The target is an HMA domain-containing protein, or possibly a single domain of one. The site in question combines the edge of a β-strand, a nearby helix and the surrounding loops, mixing hydrophobic side chains with acidic ones. The binder is a 122-residue nanobody.

Target sequence: MKNIILILMVSFLGLSMNAQEVKKNKNAQYTIEVNGNCKQCQKRIQKAALSVSGVKQASWSIETHRLKFILNEEKNTVVNVEKAIAKVGHDTEAVKANINDYDNLHTCCKYER

Starting nanobody: QVQLQESGGGLVQPGGSLRLSCAASGFTFGIAYMYWVRQAPGEGREWVSVITSRSGSTYYADSVKGRFTIARDNVKNTLYLLMDSLKSDDTAVYYCAALAPDGGSPAYFHHWGQGTQVTVSS

Every structure and effect described here comes from computational prediction rather than measurement. Numbering runs sequentially along each chain, not by an antibody scheme. Each design adds mutations to the best nanobody so far, called the template.

At the start, the binder's Tyr35 hydrogen-bonds to target Glu82 on the helix, while its Trp47, Val50 and Tyr59 gather around target Val79. Binder Tyr33 and Leu99 rest against target Tyr30 and Val78.

Carrying Tyr35→Trp in CDR1 and Tyr59→Phe in CDR2, the binder is predicted to bind far worse than the template. The tyrosines touch target Glu82 and Val79, respectively, but the variant cannot be placed reliably. The bulkier tryptophan may be unable to replace the bond to Glu82, though the mutations are not tested separately.

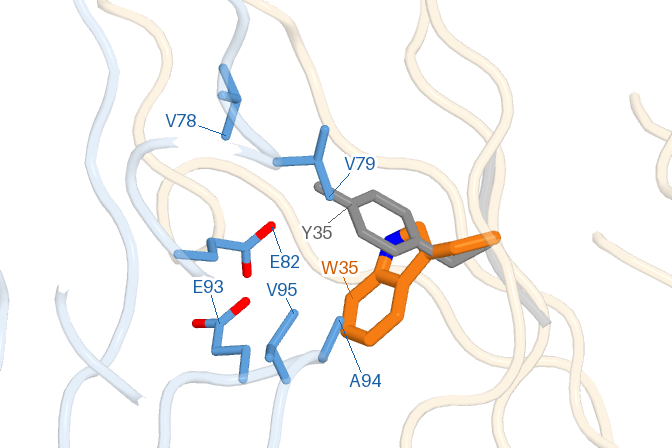
Tyr35→Trp, overlaid on the template's pose near target Glu82 and Ala94, with the old side chain gray, the new one orange and target residues blue. The close-ups each come from a single predicted structure, whose polar contacts are dashed; the description keeps to bonds found in a majority of the models.

In the model, pairing Phe109→Leu with His110→Tyr in CDR3 appears to boost binding, and this design becomes the template. Position 109 moves from target Arg66 to Thr31. Where histidine met only target Glu93, tyrosine also reaches Ile32 and Ala94, and its hydrogen bond goes to Glu82 instead. The binder shifts and loses some contacts, including its Tyr35 bond to Glu82, but the larger ring's reach may compensate.

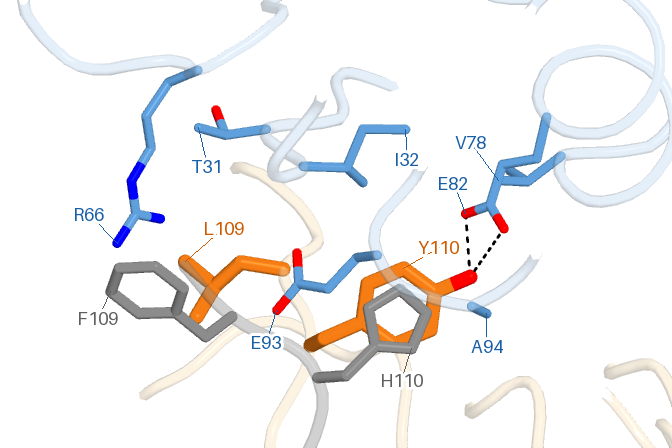
His110→Tyr and Phe109→Leu beside target Thr31, Ile32, Arg66, Glu82 and Glu93.

Predicted affinity after Tyr110→Phe is improved, and the mutation is kept. The ring still lies against target Ile32, Glu93 and Ala94, but has no hydroxyl to offer Glu82. The pose shifts again, and binder Tyr35 recovers its bond to that glutamate. This suggests that the two tyrosines compete for one partner.

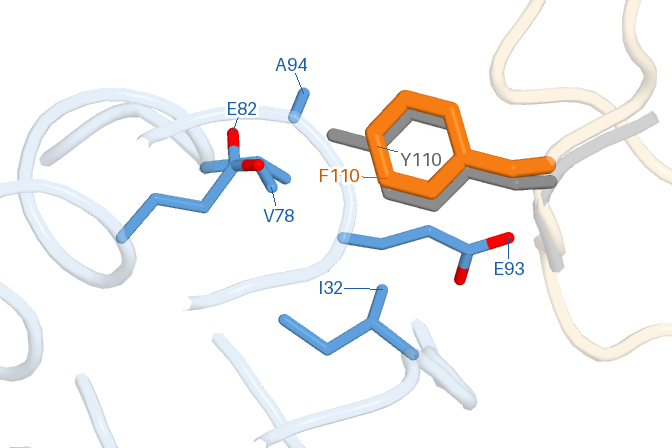
Tyr110→Phe among target Ile32, Glu82, Glu93 and Ala94.

Computed affinity after Tyr35→Met and Phe110→Arg stands far below the template's. No dependable pose emerges. The design gives up both the hydroxyl that bonds to target Glu82 and the ring against target Ile32, and either loss could be responsible.

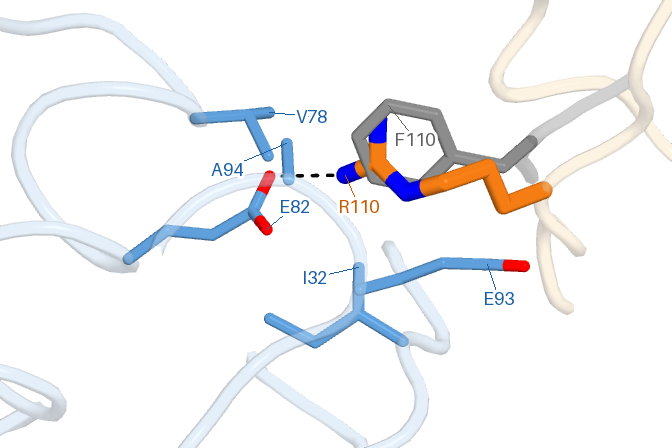
Phe110→Arg with target Ile32, Glu82 and Glu93.

Given Leu109→Tyr and Phe110→Tyr, the binder is expected to bind less readily, so the template stays. Tyr109 makes fuller contact with target Thr31 than leucine does. However, Tyr110 again bonds to target Glu82 while binder Tyr35 lets go, which fits the idea of competition.

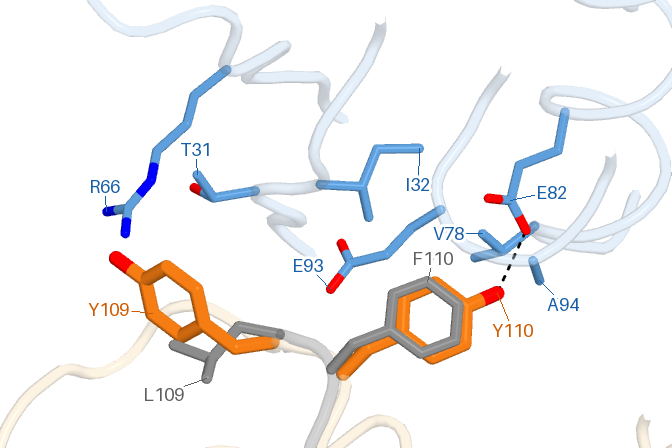
Phe110→Tyr and Leu109→Tyr near target Thr31, Ile32 and Glu82.

With Tyr33→Asn and Phe110→Val, modelled binding is far worse than the template's. The rings that cover target Val78 and the Ile32 patch both give way to smaller side chains. Lost packing is a plausible cause, but the complex is too uncertain to show new contacts.

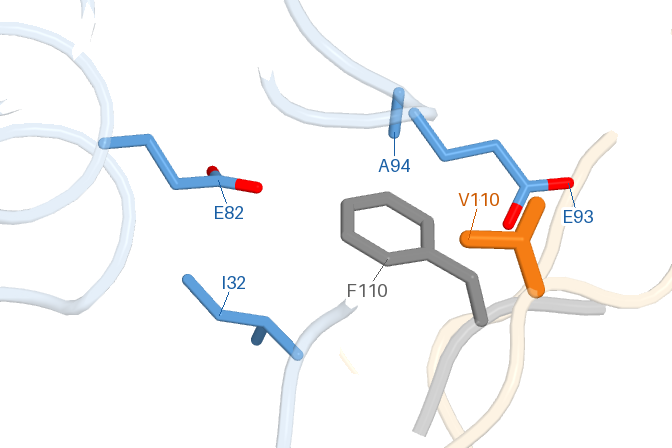
Phe110→Val beside target Ile32, Glu93 and Ala94.

By prediction, Tyr35→Trp together with Thr52→Leu appears to compromise binding severely. Thr52, in CDR2, only grazes target Thr77, whereas Tyr35 holds target Glu82 and Ala94. There is no trustworthy pose to inspect, but suspicion falls on the tryptophan, which also featured in the first design.

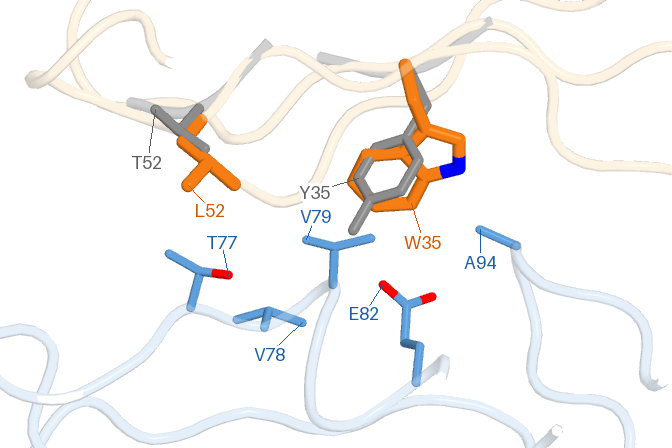
Tyr35→Trp and Thr52→Leu, overlaid on the template's pose near target Thr77 and Glu82.

Expected affinity after Gly30→Ser and Phe110→Tyr is reduced. Neither residue at binder position 30 makes lasting contact with the target. Tyr110 once more bonds to target Glu82, and binder Tyr35 loses its packing there, so the added hydroxyl is the likelier cause.

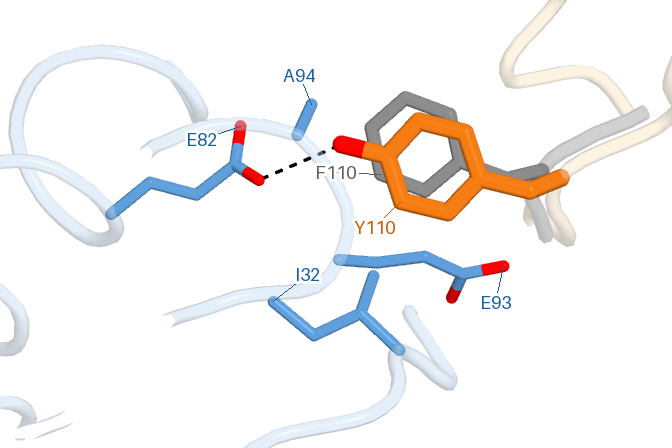
Phe110→Tyr among target Ile32, Glu82, Glu93 and Ala94.

After Ile31→Met and Tyr35→Asn, predicted affinity falls far below the template's, with no reliable placement of the binder. Ile31 has no stable contact to lose. Asparagine can form hydrogen bonds, but is probably too short to reach target Glu82 and Ala94 as tyrosine does.

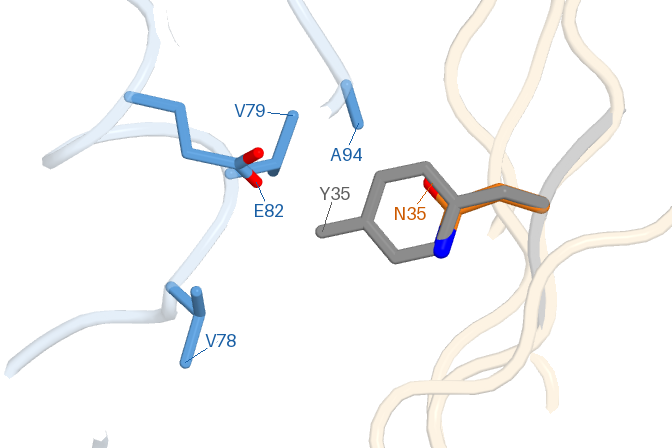
Tyr35→Asn, overlaid on the template's pose near target Glu82 and Ala94.

Add Tyr33→Val and Tyr59→Val, and the binder is predicted to bind about as before. The tyrosines lie against target Val78 and Val79, while the valines merely brush Tyr30 and Val79. Binder Tyr35 picks up contact with Val79, perhaps offsetting the loss. Neither ring seems essential here, though the template retains both.

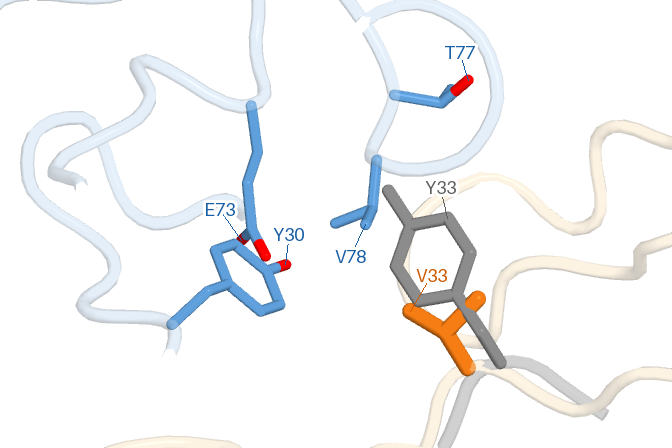
Tyr33→Val with target Tyr30, Glu73, Thr77 and Val78.

Carrying Arg54→Met in CDR2 and Ala107→Ser in CDR3, the binder is modelled to bind better, and both mutations carry forward. Methionine stays against target Val22 but forfeits arginine's hydrogen bond to that residue's backbone and its salt bridge to target Glu73. Serine keeps alanine's contact with target Gln29 and adds hydrogen bonds to the backbone and side chain of Thr31. A firmer hold on the strand may explain the gain, but neither mutation is tested alone.

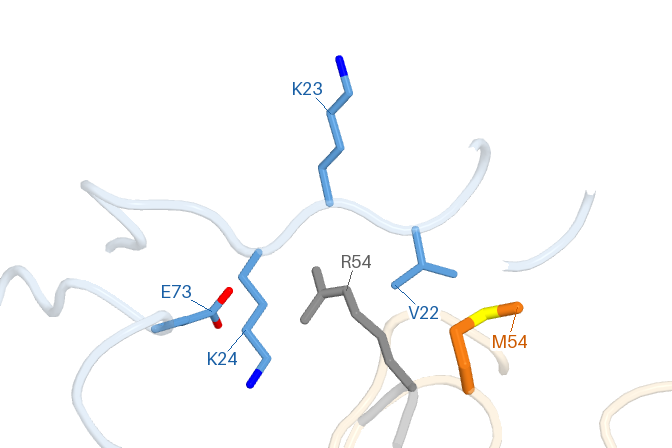
Arg54→Met near target Val22, Lys24 and Glu73.

In the calculations, Tyr108→Phe with Leu109→Tyr appears to strengthen binding, giving a new template. Phe108 preserves the backbone pairing with target Gln29 and Thr31 and still leans on Tyr30, so the hydroxyl looks dispensable. Tyr109 settles against target Thr31, which leucine hardly reaches. Binder Tyr33 also gains hydrogen bonds to target Glu73 and the Val78 backbone, so the benefit may have several sources.

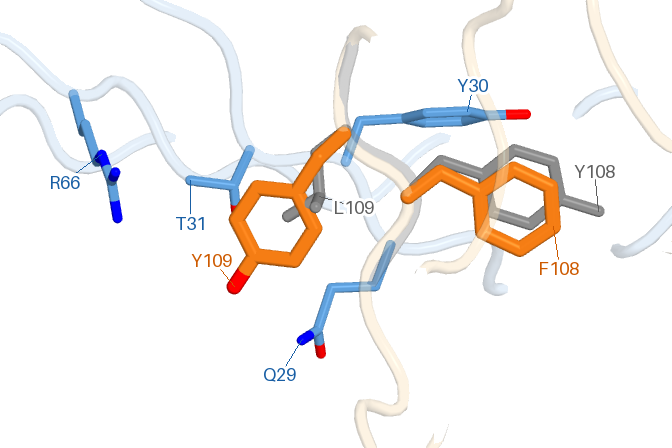
Tyr108→Phe and Leu109→Tyr alongside target Gln29, Tyr30 and Thr31.

Computed affinity after Phe110→Arg alone is sharply reduced. Arginine forms a salt bridge with target Glu93 but abandons Ile32 and Ala94. Despite the nearby acids, this patch apparently values a hydrophobic ring above a complementary charge.

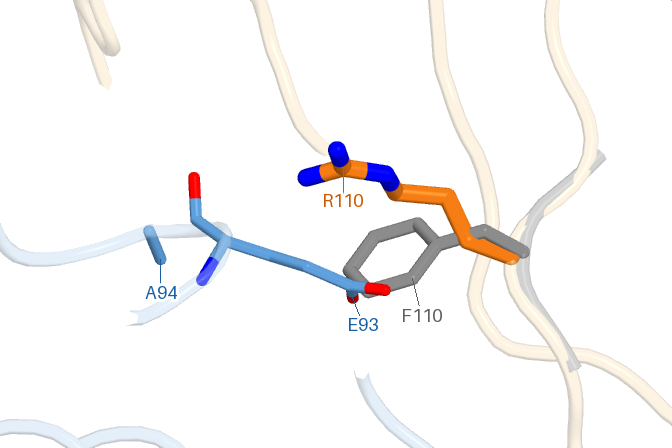
Phe110→Arg beside target Glu93 and Ala94, with the template overlaid on the new pose.

Modelled affinity after Tyr59→His and Leu99→Val stands far below the template's. Histidine loses tyrosine's contact with target Val79, and the shorter valine in CDR3 keeps target Tyr30 but no longer reaches Val78. Binder Tyr33 also loses its hydrogen bonds. Since valine at position 59 was tolerated earlier, shortening Leu99 is the stronger suspect.

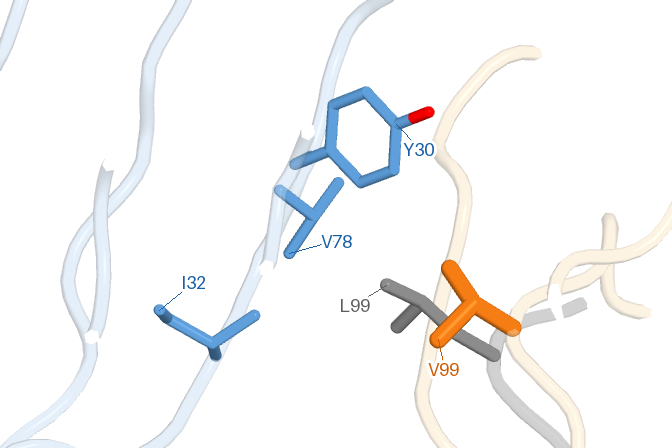
Leu99→Val among target Tyr30, Ile32 and Val78.

Given Phe110→His, the binder is expected to bind far less readily. Histidine still touches target Ile32, Glu93 and Ala94 and adds hydrogen bonds to Glu82 and Glu93, while binder Trp47 slips off target Val79. The contacts alone do not explain so large a drop. Burying a polar ring may cost more than its bonds repay.

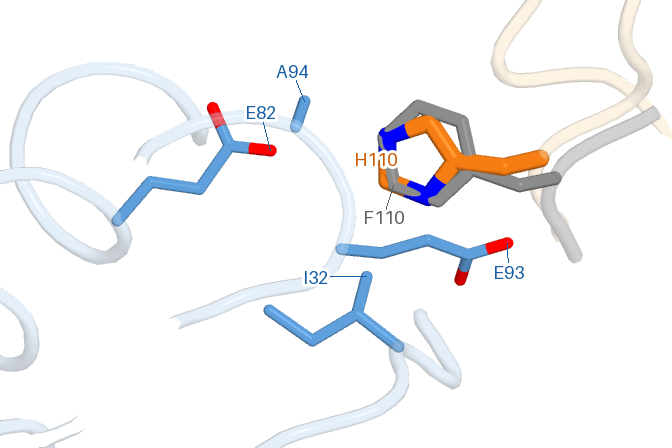
Phe110→His with target Ile32, Glu82, Glu93 and Ala94.

With Leu99→Asp and Phe108→Tyr, the binder is predicted to bind far worse than the template, and its pose is unresolved. Tyr108 paired with the target strand in earlier templates, which points toward the aspartate. It would put a charge where leucine covers target Tyr30 and Val78.

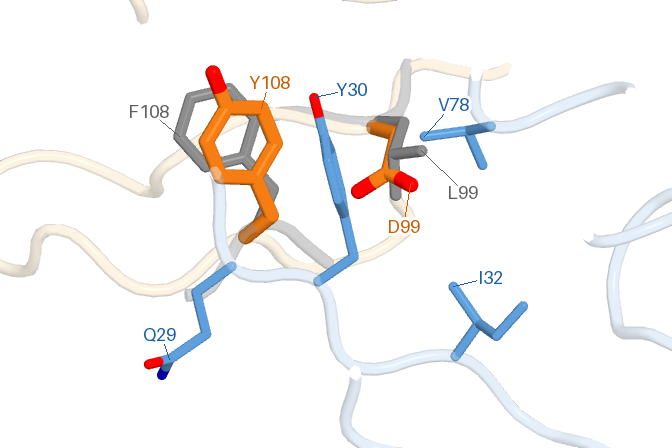
Phe108→Tyr and Leu99→Asp, overlaid on the template's pose near target Gln29, Tyr30 and Val78.

In the model, Phe108→Leu with Tyr109→Arg appears to weaken binding, and neither is kept. Leucine maintains the backbone pairing and contact with target Tyr30, but arginine only skims Thr31. Elsewhere, some contacts form while the binder's Tyr33, Tyr35 and Tyr59 each lose an interaction with the helix. The aromatic pair may seat CDR3 better.

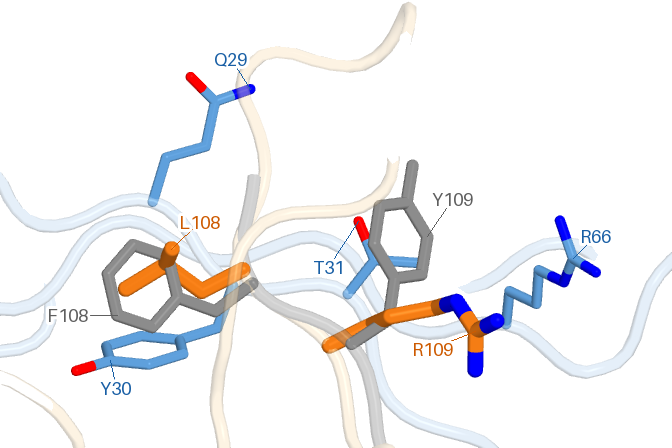
Phe108→Leu and Tyr109→Arg alongside target Gln29, Tyr30, Thr31 and Arg66.

The best design overall differs from the start by Arg54→Met, Ala107→Ser, Tyr108→Phe, Phe109→Tyr and His110→Phe. It is predicted to bind far better than the starting nanobody, through a confidently modelled interface.

Final sequence: QVQLQESGGGLVQPGGSLRLSCAASGFTFGIAYMYWVRQAPGEGREWVSVITSMSGSTYYADSVKGRFTIARDNVKNTLYLLMDSLKSDDTAVYYCAALAPDGGSPSFYFHWGQGTQVTVSS

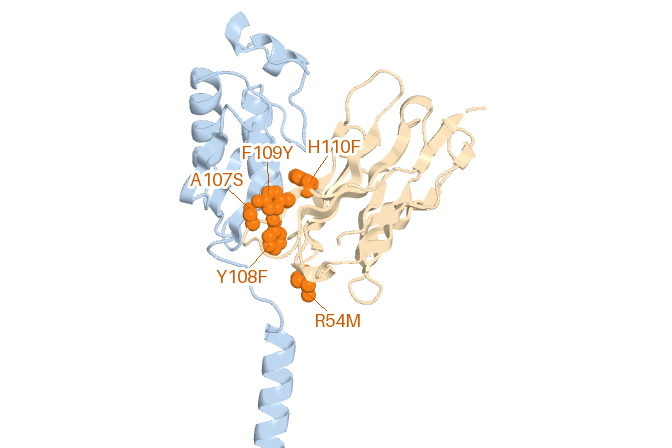
The final complex, with the target pale blue, the binder pale orange and side chains that differ from the start as orange spheres.

The predictions favor a binder that holds the target's strand and helix together. Along the strand, that means a small hydrogen-bonding serine at binder position 107 and aromatic rings at 108 and 109, with the backbone of 108 paired to target Gln29 and Thr31. These preferences, like methionine at 54, come from paired mutations. The clearest single preference is phenylalanine at 110, covering target Ile32, Glu93 and Ala94 while leaving Glu82 to the binder's Tyr35. Binder Leu99 spans target Tyr30 and Val78, and the binder's Trp47, Val50 and Tyr59 cover target Val79.

The predictions disfavor a hydroxyl, polar ring or positive charge at binder position 110, along with every design that replaces Tyr35 or puts a shorter or charged residue at 99. Around the target's Glu82 and Glu93, they reward keeping the hydrophobic packing and the Tyr35 hydrogen bond over adding new polar partners.